Designing a minibinder against an Asp23/Gls24 family protein

The starting design is a 66-residue minibinder that lays two helices against an Asp23/Gls24 family envelope stress response protein from unclassified Spirochaetota.

Target sequence: MRNRVNVDKYGLESMVRHTISRNPDMRLHVRRMPMRLVSSPLKMDYAGSSSVDIEVDVDVRYGADVIKTVEKASQEIRDNLLKLTRVNVKSLEINVKDIFDEKEAAAKV

Starting design: SLSPEEQLQMVLYMLYFLWPFLEAVIAAAEEEEEEEEEELEGMAAIARRMLEEPMDMLDQFIEEAQ

Folding the sequences together gives this model.
Amino acid sequence: MRNRVNVDKYGLESMVRHTISRNPDMRLHVRRMPMRLVSSPLKMDYAGSSSVDIEVDVDVRYGADVIKTVEKASQEIRDNLLKLTRVNVKSLEINVKDIFDEKEAAAKV
Amino acid sequence: SLSPEEQLQMVLYMLYFLWPFLEAVIAAAEEEEEEEEEELEGMAAIARRMLEEPMDMLDQFIEEAQ
Repeated sequence: MRNRVNVDKYGLESMVRHTISRNPDMRLHVRRMPMRLVSSPLKMDYAGSSSVDIEVDVDVRYGADVIKTVEKASQEIRDNLLKLTRVNVKSLEINVKDIFDEKEAAAKV
Repeated sequence: SLSPEEQLQMVLYMLYFLWPFLEAVIAAAEEEEEEEEEELEGMAAIARRMLEEPMDMLDQFIEEAQ
């Protein structure tokens, strides 16, 4: 891939989820929903044609430095989007909702 | 044959559907017990296997973009 690619909203969501899934110290926060209502842990709003506002709910691994982990994830998300797309992340909010046990990380999302 | 850009769009499209499916299955498994929970966890394992190749391909695209 020599040039940055035009990626739509759905592709950008995939990239954010992918970046978080590759971080061993966090996972997407999956909510239990009565009546099977879907609540996405990831919200993205376009701020113009080349900028995006991102809000994502995550859990952090027990024993990880929460602040350091969030800072690392923030940088990785921004870097991956910039490398592969022309999209600038205007704002990025990472909400830590819970802590999870490393031994249960196999169910990671 | 698909161009590299078309391959990337296909990979992102696959991940767009597979990830929310996995998230929904995990959420449902947390509400169920016993055999229902085990069945849903089996579905989650299948989805994770289906995610492996698209995720590896996306890693490749990101690395090559550097």

The binder's first helix runs from target V5 past S14 and R17 to R32, while its second meets target H18, R22 and L84. Every structure here, and every gain, loss or tie, is computed rather than measured. Each trial makes replacements in the current lead, initially the starting design.

Q: What does E31Q+E32S+M55K+L58Q do? Both glutamates form salt bridges with target R36, while binder M55 and L58 rest against target H18.

A: It underperforms badly in silico, with no reliable placement on the target. Lost charge pairs or lost hydrophobic packing could be responsible.

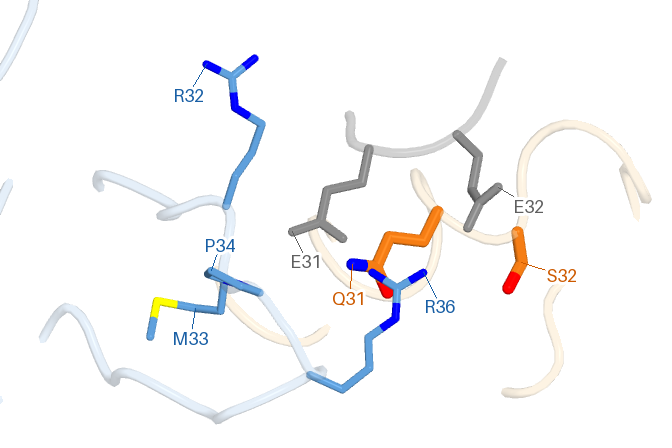
E31Q+E32S is overlaid on the starting pose near target R32 and R36, with old side chains gray, new ones orange and target residues blue. In every panel, a dashed line is a polar contact in that particular model; the text counts only contacts that most of the models share.

Q: What about E5D+L8E+A27N+E30D? Binder E5 touches target V5, binder L8 meets target V5 and L84, and the other two graze target V30 and R32.

A: The set is predicted to be very harmful, and its pose is uncertain. Placing a charge between hydrophobic side chains at position 8 is one plausible cause.

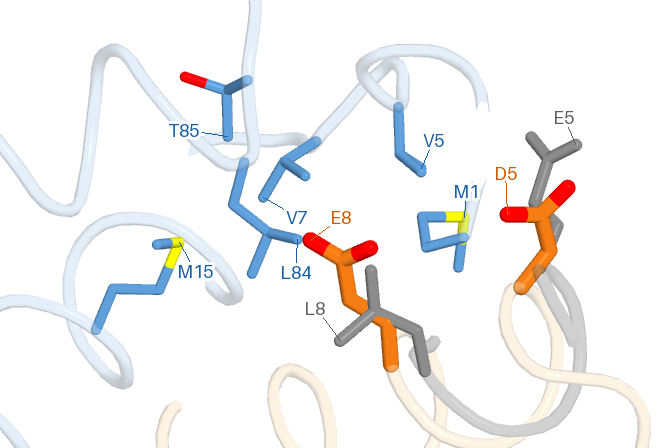
L8E+E5D is overlaid on the starting pose near target V5, V7 and L84.

Q: How does L8V+L12T+I26V+R48K fare? Binder L8 contacts target V5 and L84, binder L12 covers target V7, G11 and S14, and the others brush target V30 and V109.

A: It underperforms in silico. Binder V8 keeps both partners, but T12 packs against target G11 alone, and V26 and K48 make no lasting contact. The smaller side chains probably cover too little surface.

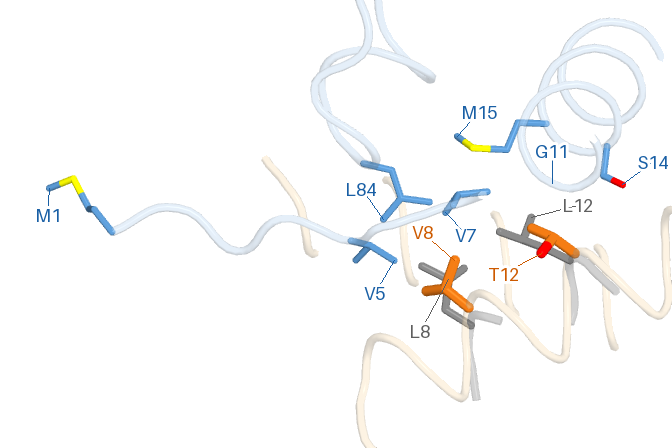
L12T+L8V is shown with target V5, V7, G11 and L84.

Q: What happens with L8R+P20Y+L22A+E30D? Binder L8 lies against target V5 and L84, binder P20 and E30 skim target R17 and R32, and binder L22 has no steady partner.

A: The prediction is harmful. Binder D30 gains a salt bridge to target R32, but binder R8 trades target L84 for N3. Losing that hydrophobic contact may outweigh the gain.

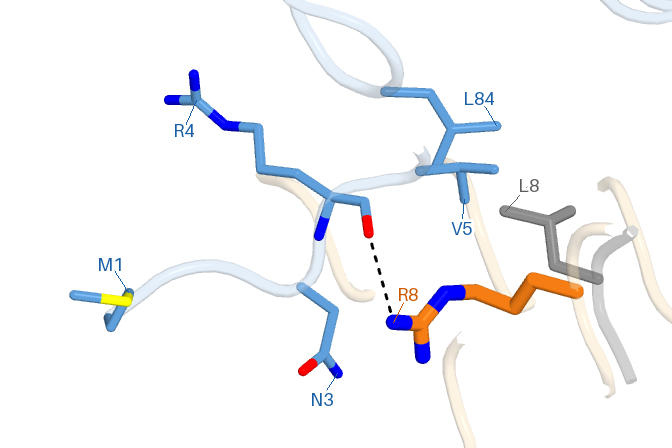
L8R is shown with target N3, V5 and L84.

Q: And P4F+Q7R+Q9N+Y16D? Binder P4 and Q7 lack steady contacts, Q9 hydrogen-bonds to the backbone of target N6, and binder Y16 leans on target Y10.

A: It outperforms the start in silico and becomes the current lead. Binder F4 reaches target N3, V5 and L84, and binder N9 keeps the hydrogen bond. Binder D16 still touches target Y10, though close to the like charge of target E13. The added hydrophobic packing may explain the gain, but no replacement is isolated.

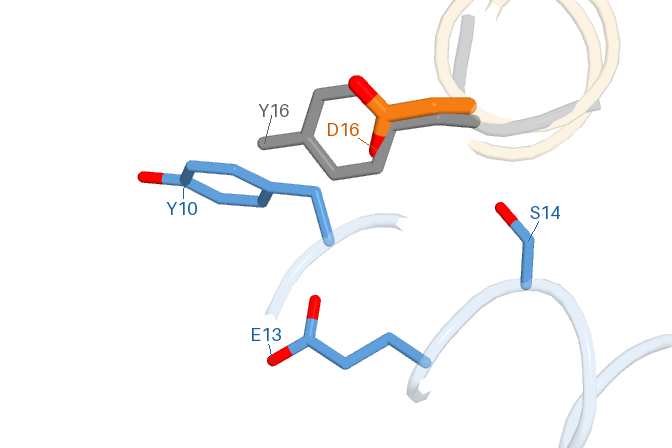
Y16D is shown with target Y10, E13 and S14.

Q: What does L8H do, where leucine meets target V5 and L84?

A: It is predicted to be very harmful, leaving no dependable pose. This nonpolar patch seems to suit a polar ring poorly, consistent with the earlier sets containing glutamate or arginine here.

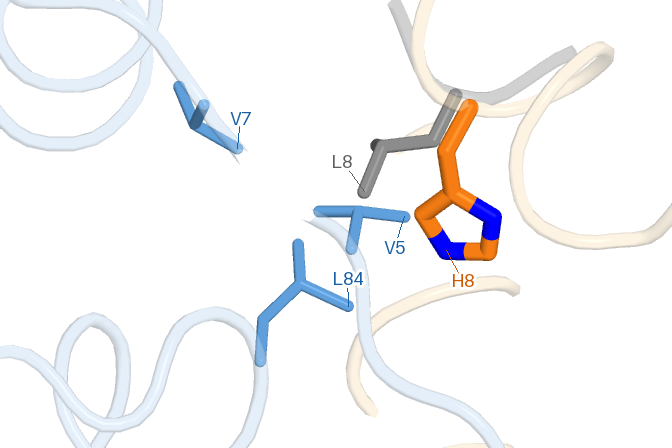
L8H is shown with target V5, V7 and L84.

Q: What about L12S, where leucine covers target V7 and G11?

A: It underperforms by a wide margin in silico. Serine only grazes the target, and binder N9 loses its hydrogen bond. Glycine has no side chain, so target G11 likely leaves a hollow that serine cannot fill.

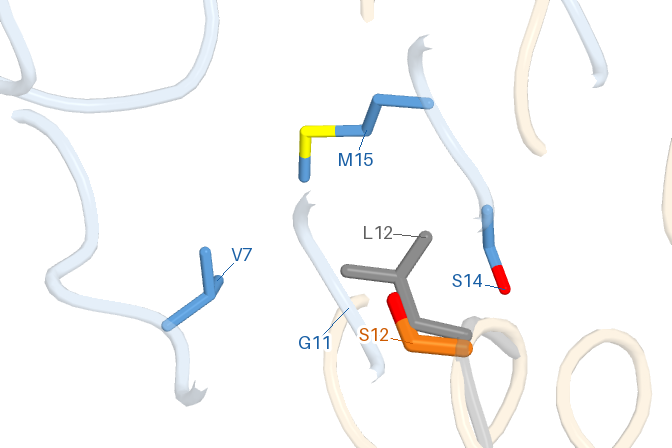
L12S is shown with target V7, G11, S14 and M15.

Q: How does L12I fare on that same patch?

A: It is predicted to be harmful. Isoleucine contacts target G11 and M15 but misses V7, and binder N9 again loses its hydrogen bond. Shape appears to matter along with hydrophobicity: isoleucine, like threonine, branches close to the backbone.

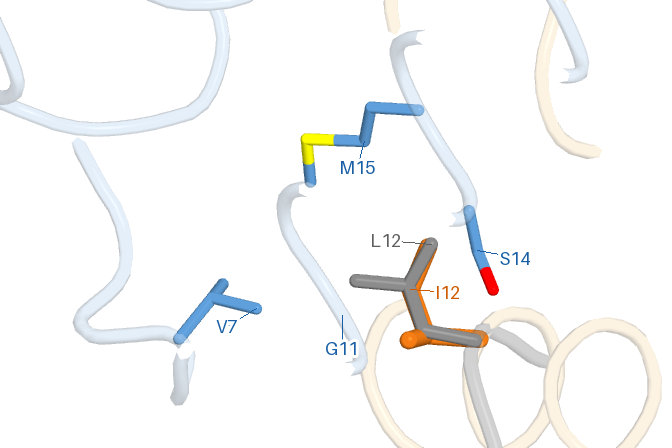
L12I is shown with target V7, G11, S14 and M15.

Q: What follows from W19F, where tryptophan lies against target R17, S21 and V109?

A: The replacement is predicted to be helpful and is kept. Phenylalanine settles against target R17 and H18, the backbone of binder M55 gains a hydrogen bond to target H18, and binder L58 reaches target M15. The smaller ring may let the second helix seat better.

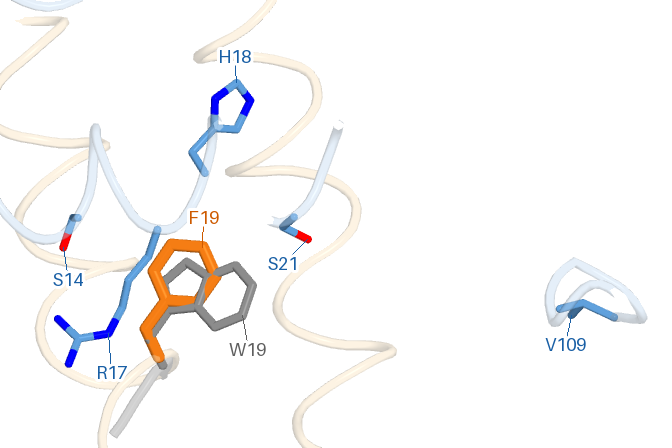
W19F is shown with target R17, H18, S21 and V109.

Q: And A24E, where alanine brushes target V38?

A: It is predicted to be harmless, but is not kept. Glutamate makes the same faint contact, probably too peripheral to matter.

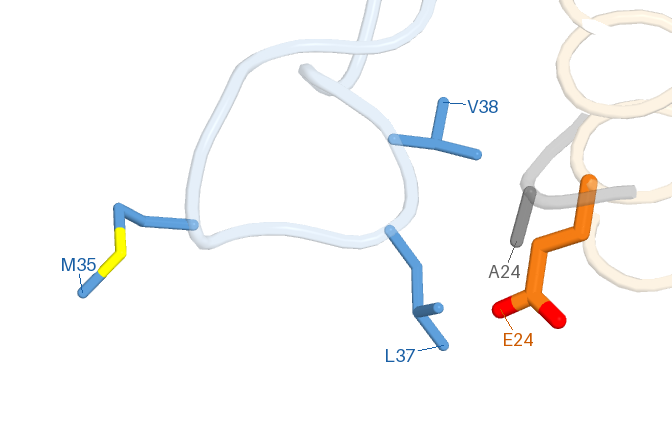
A24E is shown with target M35, L37 and V38.

Q: What does A27K+E30I+D56S+L58F do? Binder A27 skims target V30, binder E30 contacts target R32, binder D56 pairs with target R22, and binder L58 covers target M15 and H18.

A: It underperforms the current lead in silico. Binder K27 hydrogen-bonds to the backbone of target S39, and binder F58 reaches target L84 as binder I62 loses it. The contact with target R32 and the salt bridge from position 56 disappear, which may cost more than the additions repay.

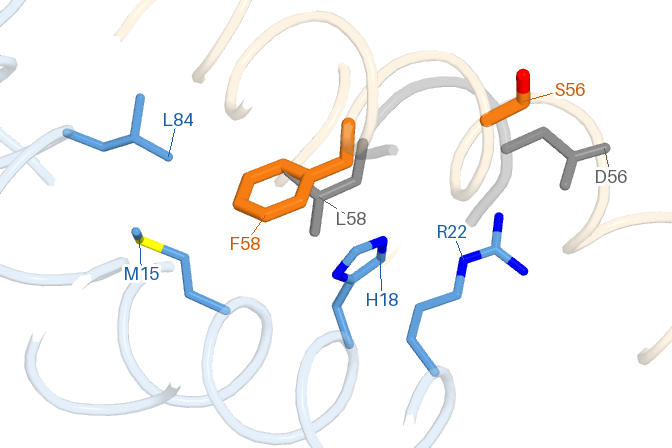
L58F+D56S is shown with target M15, H18, R22 and L84.

Q: What about M55Y, where methionine rests against target H18 and R22?

A: The predicted harm is large, and no trustworthy pose emerges. A rigid ring may not fit where a flexible chain does.

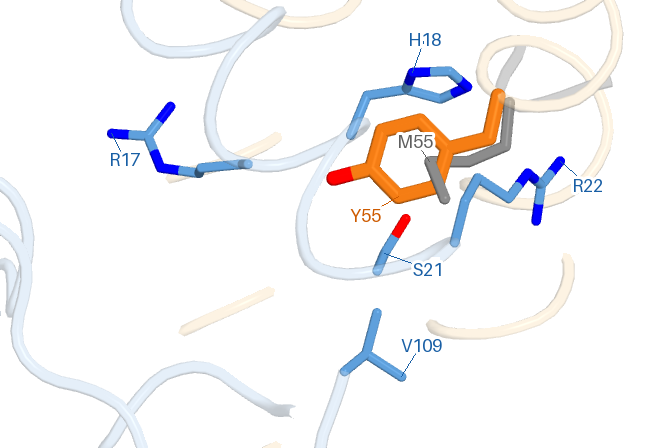
M55Y is shown with target H18, S21 and R22.

Q: How does A28L fare, where alanine lightly touches target M33?

A: It roughly ties in silico, so alanine stays. Leucine finds no steady partner, so its extra surface seems to go unused.

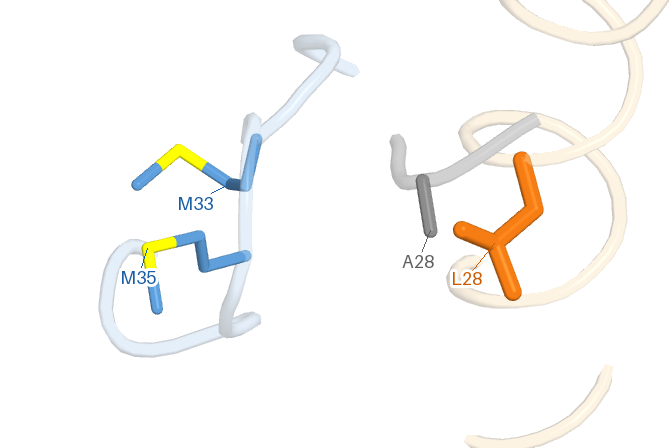
A28L is shown with target M33 and M35.

Q: What happens with E23D? Glutamate forms a salt bridge with target R17 and packs against target R17, V30 and P41.

A: It underperforms in silico. Aspartate keeps the salt bridge but packs only against target V30, suggesting that length matters as well as charge.

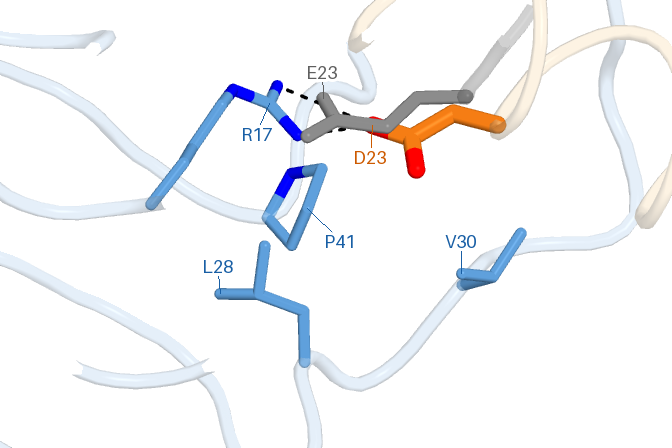
E23D is shown with target R17, V30 and P41.

Q: And E37R, where glutamate in the second helix has no steady target contact?

A: It outperforms the current lead in silico and is carried forward. Arginine has no steady partner either, so the contacts do not explain the gain.

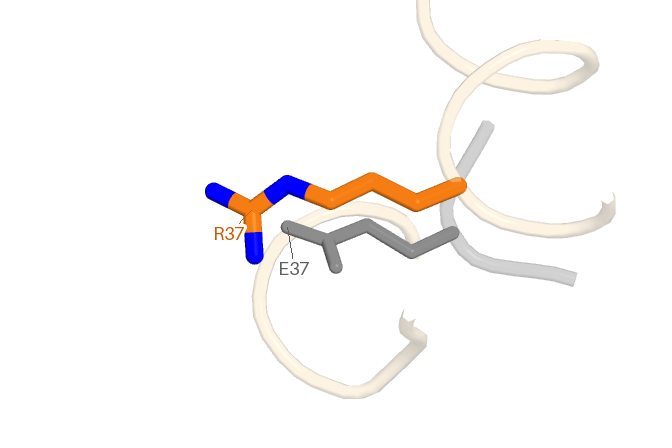
E37R is shown with no target residue near enough to draw.

Q: What does M55L do, where methionine meets target H18 and R22?

A: The prediction is harmless, and methionine stays. Leucine loses target R22 but keeps the packing and backbone hydrogen bond with target H18, which may be enough.

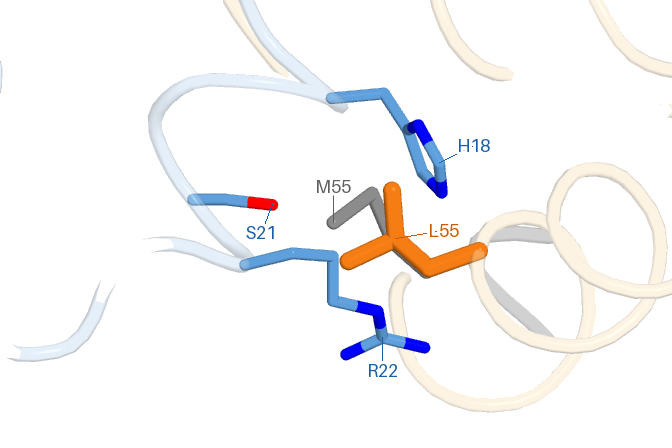
M55L is shown with target H18, S21 and R22.

The best design carries P4F+Q7R+Q9N+Y16D+W19F+E37R. It far outperforms the start in silico, and its interface is confidently predicted.

Final design: SLSFEERLNMVLYMLDFLFPFLEAVIAAAEEEEEEEREELEGMAAIARRMLEEPMDMLDQFIEEAQ

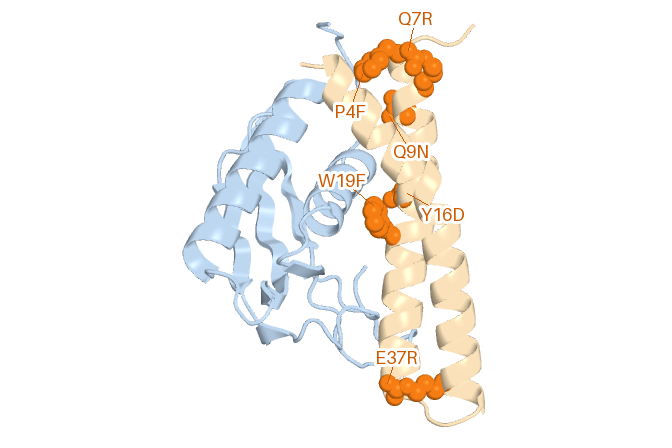
The final complex shows the target in pale blue, the binder in pale orange and the replaced side chains as orange spheres.

For this target, the predictions favor hydrophobic side chains of particular shapes: leucine at binder position 12 over target V7 and G11, phenylalanine at binder 19 beside target R17 and H18, and methionine or leucine at binder 55. They also favor keeping binder L8, although it is not a steady contact in the final model. Binder F4, against target V5, is supported only as part of a group.

Around these, the predictions favor acids facing the target's arginines: glutamate at binder 23 for target R17 and, less directly tested, binder D56 and D59 for target R22. They disfavor polar residues at binder 8, small or beta-branched ones at 12, a shorter acid at 23 and tyrosine at 55.